# Editing a nanobody against a putative TonB box-like protein

The target was a putative TonB box-like protein, possibly a single domain of it, and the binder was a 118-residue nanobody (VHH).

Target sequence: MFYRHYKGNDYYVLGVVKQGVNPEKAKGYLSATHTETGHVQPVFLYENGFHANIDDSLILYIDTQGNYWLRPEEMFFEYVEVDGQSVRRFTPFNPRTMGGN

Starting nanobody: QVQLVESGGGLVQPGGSLRLSCVASGFTIRDDMINWFRQAPGKEREFVAGVLLPFGYTYYADSVKGRFTVSRDDAKNTVYLQMNSLKPEDTGVYYCKRLRRGSLDTLWGQGTQVTVSS

The site comprised helical P23 and E24, loop residues A26 and E47, and strand residues K27 to S31, V40 to P42, F44 to Y46, and Y68. Numbering runs sequentially along each chain, without an antibody scheme.

Every structure here, and every gain, loss or lack of change, was computed rather than measured. Each candidate was built on the best design so far, the incumbent, and compared with it. All edits were to the nanobody.

## K97R

K97 lay in CDR3. Its contacts were unknown because the starting design could not be placed reliably on the target. Changing it to arginine brought a predicted gain, and this candidate became the incumbent.

R97 hydrogen-bonded to the backbone of target P23. Arginine keeps lysine's charge but reaches farther and offers more donor groups, which may have helped it engage an exposed carbonyl.

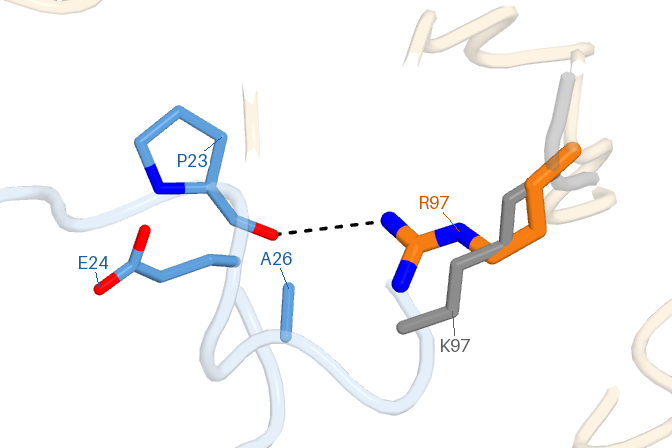
K97R beside target P23, E24 and A26, with the old side chain in gray, the new one in orange and target residues in blue. Throughout, dashed lines are the polar contacts of just the one model drawn; the text counts only contacts that most of the models share.

## N35W and R101H

N35 in CDR1 only grazed target P23, while R101 in CDR3 rested against target Y29. With tryptophan and histidine in their places, predicted binding was improved, and both edits were carried forward.

W35 packed against target P23, A26 and F44, a nonpolar patch suited to a broad indole ring. H101 contacted target Y29 and L30 and hydrogen-bonded to the backbone of S31. Nearby, binder M33 shifted from target P23 to Y29, binder F37 met P23, and binder L52 left Y29. Binder F47 traded packing on target E24 for a backbone hydrogen bond. This candidate alone could not divide the credit between the edits.

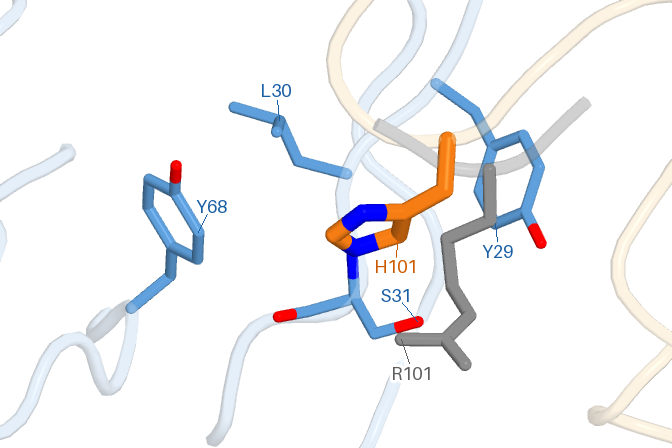
R101H with target Y29, L30, S31 and Y68.

## D105E

D105 in CDR3 made only glancing contact with target K27. Lengthening it to glutamate was predicted to be tolerated without benefit, so the incumbent stayed.

E105 was just as peripheral, and the longer acid formed no salt bridge with the lysine. Binder F55 lost contact with target P42, and binder L104 with K27, at no evident cost.

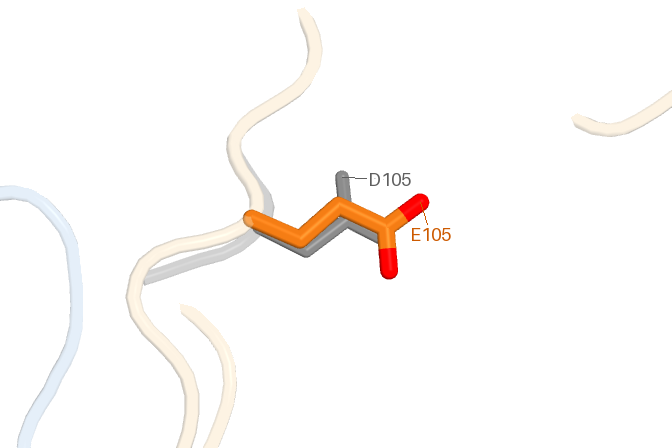
D105E, with no target residue near enough to be drawn.

## H101F

H101 lay against target Y29 and L30 and hydrogen-bonded to the S31 backbone. Predicted affinity was lower with phenylalanine, and histidine was retained.

F101 packed against all three residues, but its ring could not form the hydrogen bond, and binder F55 again left target P42. The position probably benefited from a ring with a polar atom to meet the target's backbone.

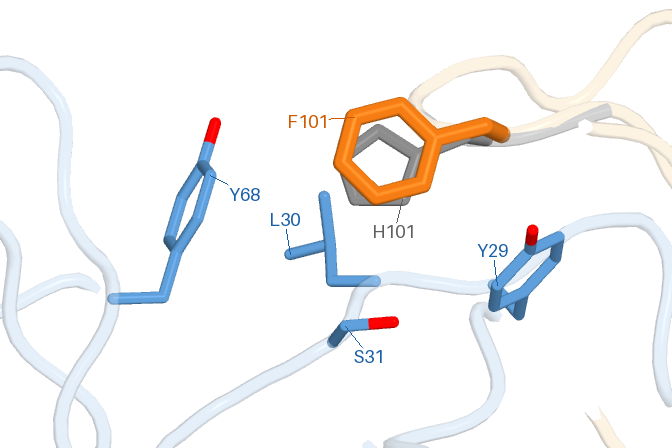
H101F against target Y29, L30, S31 and Y68.

## Y59F and R97E

Y59 in CDR2 had no persistent target contact, whereas R97 now hydrogen-bonded to the backbones of target P23 and A26. The two edits together produced a predicted loss and were discarded.

F59 brushed target P42, and E97 merely skimmed A26. Binder L52 gained packing on target Y29 and P42, and binder H101 on Y68, while binder F55 lost P42. A carboxylate cannot donate hydrogen bonds to carbonyls, which made R97E the likelier cause, although the pair did not isolate it.

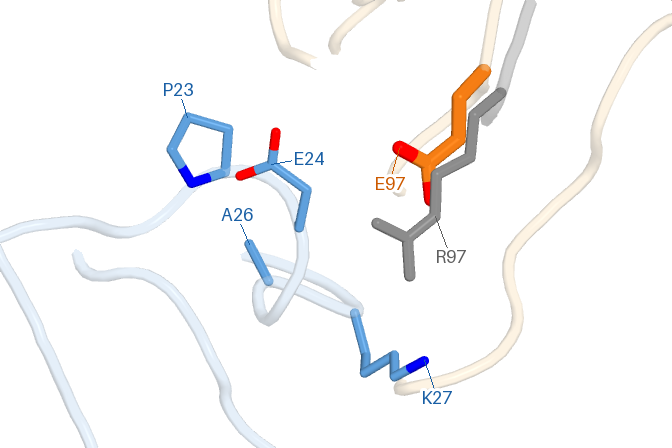
R97E near target P23, E24, A26 and K27.

## D31E

Binder D31 in CDR1 hydrogen-bonded through its backbone to target Y29. Glutamate left predicted binding essentially unchanged and was not adopted.

E31 made the same bond. Since the interaction used the binder's main chain, an extra methylene in the side chain presumably had little to add.

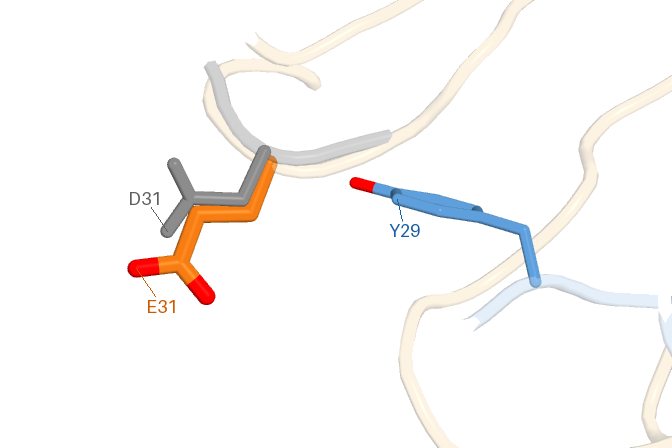
D31E next to target Y29.

## L99F

L99 in CDR3 was packed against target A26, K27, G28 and F44. Enlarging it to phenylalanine was predicted to be severely damaging, and the incumbent stood.

The candidate no longer had a reliable placement on the target, so no new contacts could be read. Leucine had already been closely surrounded, and a larger, rigid ring probably could not fit.

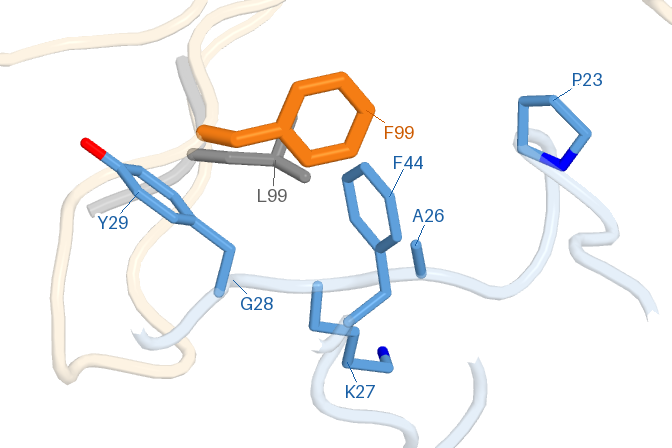
L99F with target P23, A26, K27, G28, Y29 and F44.

## T106S

T106 in CDR3 lightly touched target K27. Serine gave neither a predicted gain nor a loss, and threonine stayed.

S106 packed against K27, while binder F55 lost target P42. Threonine's methyl group therefore seemed dispensable, with either small hydroxyl-bearing residue fitting beside the lysine.

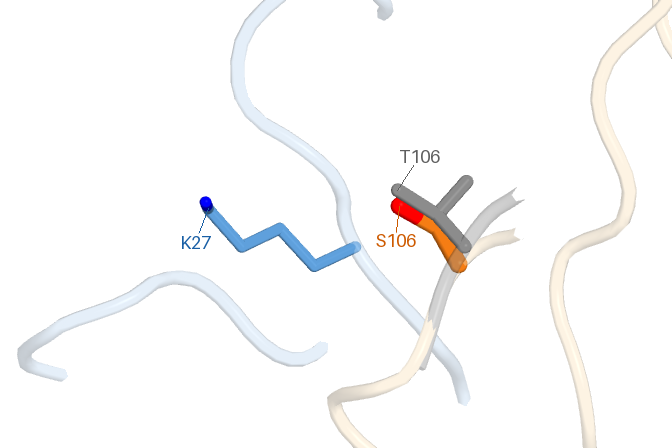
T106S alongside target K27.

## W35N

W35 covered target P23, A26 and F44. Restoring the original asparagine, with H101 still present, caused a large predicted loss, so tryptophan remained.

N35 scarcely reached P23. Several earlier rearrangements reversed: binder M33 left target Y29, binder F37 left P23, and binder F47 went from hydrogen bonding back to packing on E24. Binder L52 picked up target Y29 and P42. This reversion isolated the value of W35, which probably both covered the nonpolar patch and set how its neighbors sat.

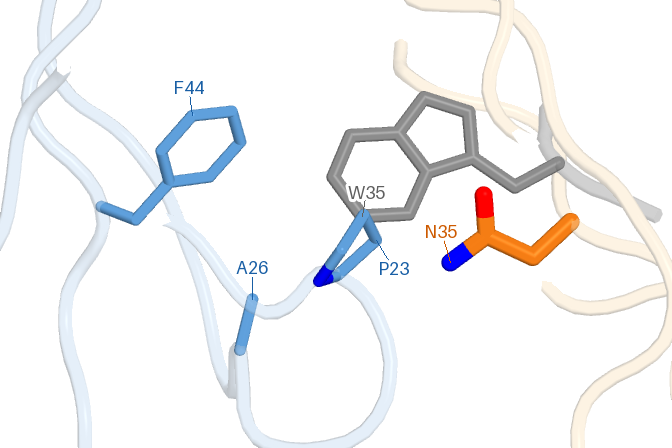
W35N at target P23, A26 and F44.

## R100M

R100 in CDR3 shared a backbone-to-backbone hydrogen bond with target Y29. Methionine was predicted to be tolerated but offered no advantage, and the incumbent was kept.

M100 preserved the bond, although binder F55 lost target P42 and binder L104 lost K27. The arginine's charge apparently mattered little where the main chain made the contact.

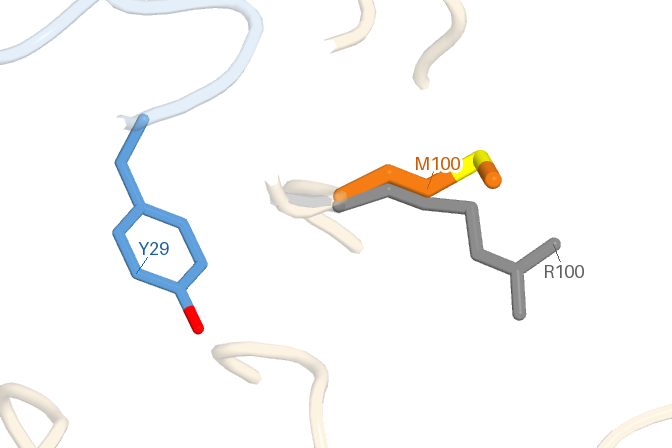
R100M beside target Y29.

## L104V

L104 in CDR3 leaned on target K27 and L45. Shortening it to valine reduced predicted binding, and the edit was dropped.

V104 still contacted both residues. Binder F55 lost target P42, but that had also happened in neutral candidates, so the contacts did not explain the result. Valine may have filled the space less well, or its beta branching may have strained the loop.

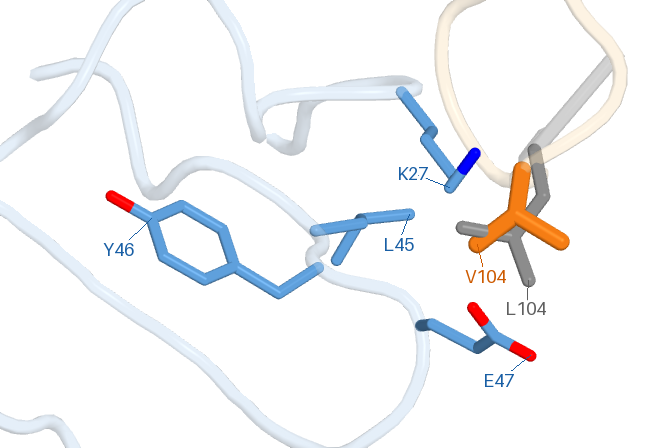
L104V near target K27, L45, Y46 and E47.

## Y59F

Y59, which had no lasting contact with the target, was now changed to phenylalanine on its own. Predicted affinity was about the same, and tyrosine was kept.

F59 just reached target P23, and binder F55 lost P42. The hydroxyl appeared unimportant in this incumbent, which pointed to R97E as the source of the earlier pair's loss.

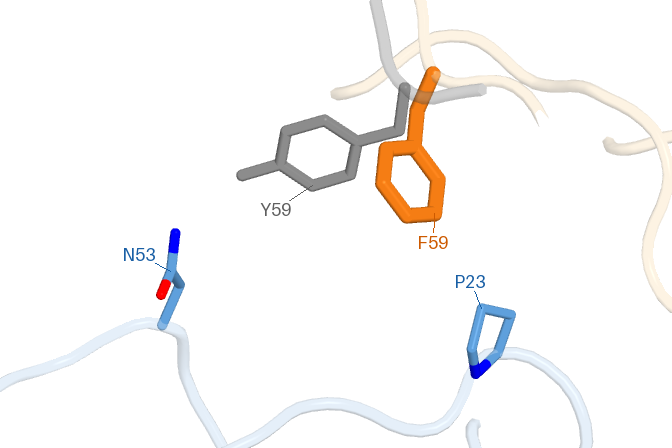
Y59F with target P23 and N53.

## S103Y

S103 in CDR3 skirted target K27, G28, Y29 and L45. Tyrosine there was predicted to be damaging and was not carried forward.

Y103 touched the same residues just as lightly, and binder D105 gained a backbone-to-backbone hydrogen bond with target K27. These contacts did not account for the loss. Possibly the ring disturbed the loop without finding a surface to lie on.

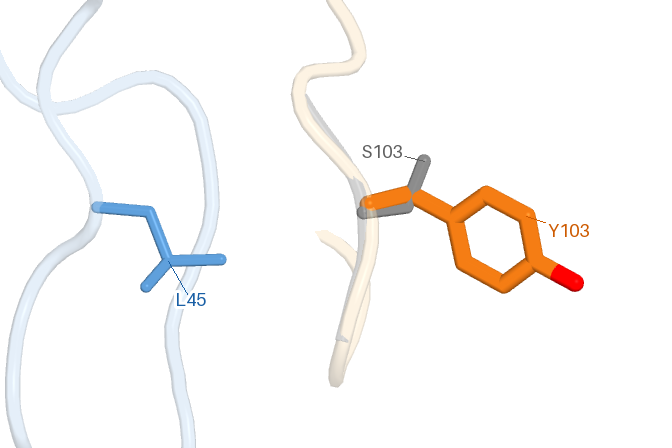
S103Y near target L45.

## R97M

R97 was hydrogen-bonded to the backbones of target P23 and A26. With methionine, predicted affinity was lower, so arginine stayed.

M97 made only faint contact with A26, and both bonds were gone. Lysine, glutamate and methionine had now all fared worse than arginine. Neither positive charge nor length alone seemed sufficient, suggesting that the guanidinium group's arrangement of donors was what suited this stretch of backbone.

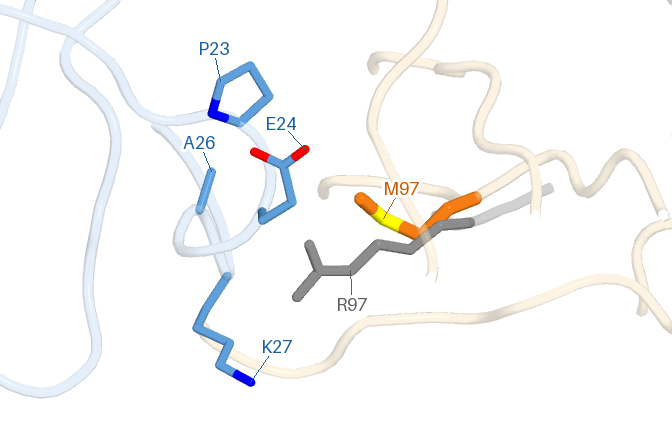
R97M with target P23, E24, A26 and K27.

## L99G

L99 sat against target A26, K27, G28 and F44. Removing its side chain was predicted to be advantageous, and the glycine candidate became the incumbent.

G99 hardly touched K27, but binder M33 now packed against target A26, K27 and G28, taking over much of leucine's surface. Binder W35 lost target A26, and binder F37 lost P23 and E24. Together with the phenylalanine result, this suggested a crowded position where removing bulk let M33 settle against the target. Glycine's backbone freedom may also have helped.

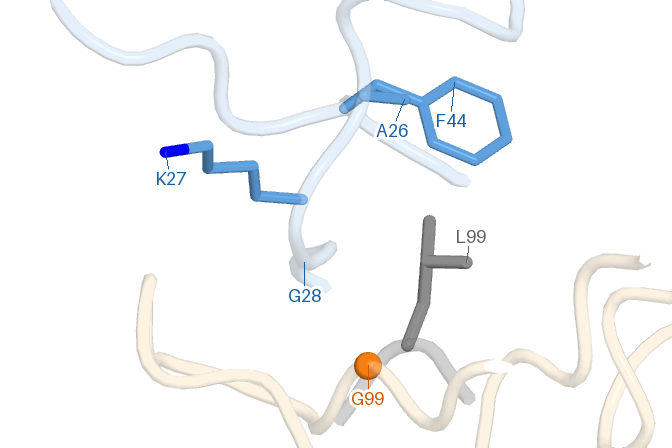
L99G at target A26, K27, G28 and F44.

## R100T

In the new incumbent, R100 still paired its backbone with that of target Y29. Predicted binding was unchanged with threonine, and the edit was not kept.

T100 maintained the hydrogen bond. Charged, nonpolar and small polar side chains had all served here, consistent with a role played mainly by the backbone.

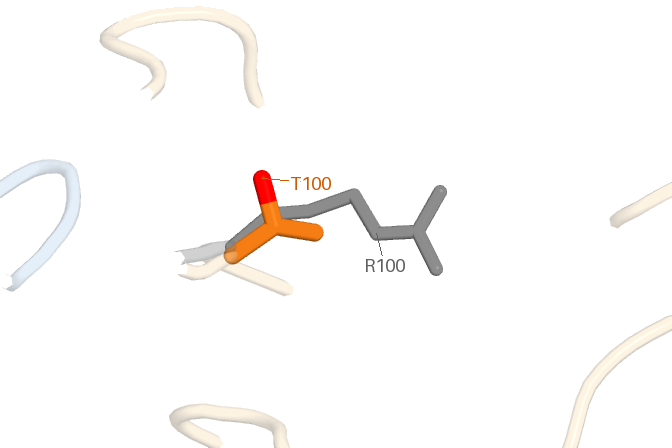
R100T, with no target residue within drawing range.

## F55W and T106F

F55 in CDR2 spanned target Y29, S31, V40, Q41 and P42, while T106 packed against target K27. Enlarging both, to tryptophan and phenylalanine respectively, led to a large predicted loss, and the incumbent held.

W55 and F106 contacted the same residues as their predecessors, leaving the loss unexplained by contacts. Either ring could have introduced crowding, and this candidate could not distinguish them.

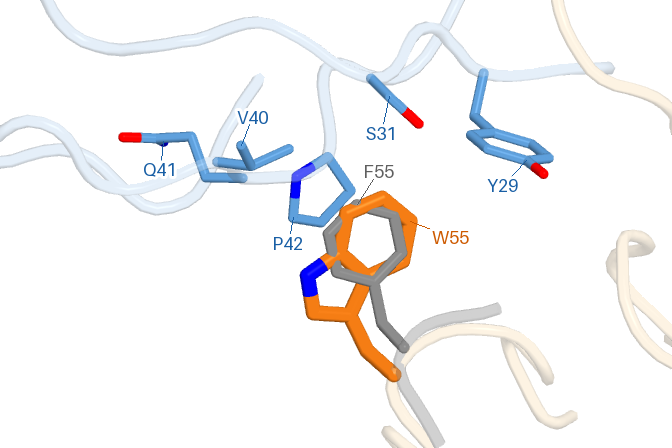
F55W against target Y29, S31, V40, Q41 and P42.

## F55W

F55, lying across target Y29, S31 and V40 to P42, was next changed to tryptophan alone. The edit was predicted to be tolerated, with no clear gain, and phenylalanine remained.

W55 kept that packing and added a hydrogen bond to the backbone of target V40. The surface evidently accommodated either ring. That implicated T106F in the preceding loss, alone or in combination with W55, probably because an aromatic ring was too bulky beside target K27.

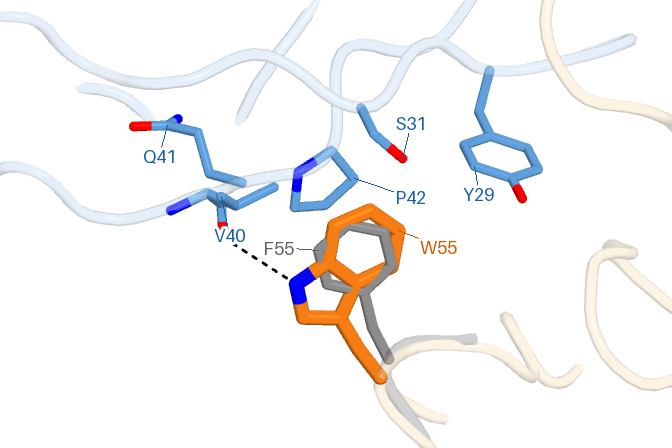
F55W as a single edit, with target Y29, S31, V40, Q41 and P42.

## The resulting design and what the target favors

The best design overall was the L99G candidate, which also carried N35W, K97R and R101H. Its predicted binding was greatly improved over the start, and its interface was modelled with confidence.

Final nanobody: QVQLVESGGGLVQPGGSLRLSCVASGFTIRDDMIWWFRQAPGKEREFVAGVLLPFGYTYYADSVKGRFTVSRDDAKNTVYLQMNSLKPEDTGVYYCRRGRHGSLDTLWGQGTQVTVSS

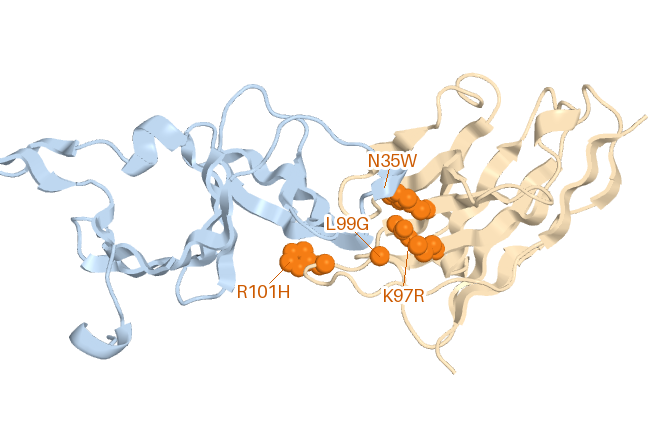
The whole final complex, with the target in pale blue, the binder in pale orange and side chains that differ from the start as orange spheres.

The predictions favored a large aromatic at binder position 35, where tryptophan covered target P23 and F44 and, in the final model, hydrogen-bonded to the P23 backbone. They favored arginine at 97, bonded to the target A26 backbone, and glycine at 99, leaving room for binder M33 along target A26 to Y29. At 101, histidine combined packing with a hydrogen bond to the target S31 backbone. Leucine was preferred to valine at 104, beside target L45 and E47.

Target Y29 was the hub, receiving backbone hydrogen bonds from binder D31, R100 and G102 and packing from binder M33, L52, P54, F55 and H101. Either aromatic tried at binder position 55 covered the surface around target V40 to P42. The substitutions tried at binder positions 31, 59, 100 and 105 made little predicted difference.

The predictions argued against shrinking binder position 35, removing the side-chain hydrogen bonding at 97 or 101, and placing bulky rings at 99, 103 and probably 106.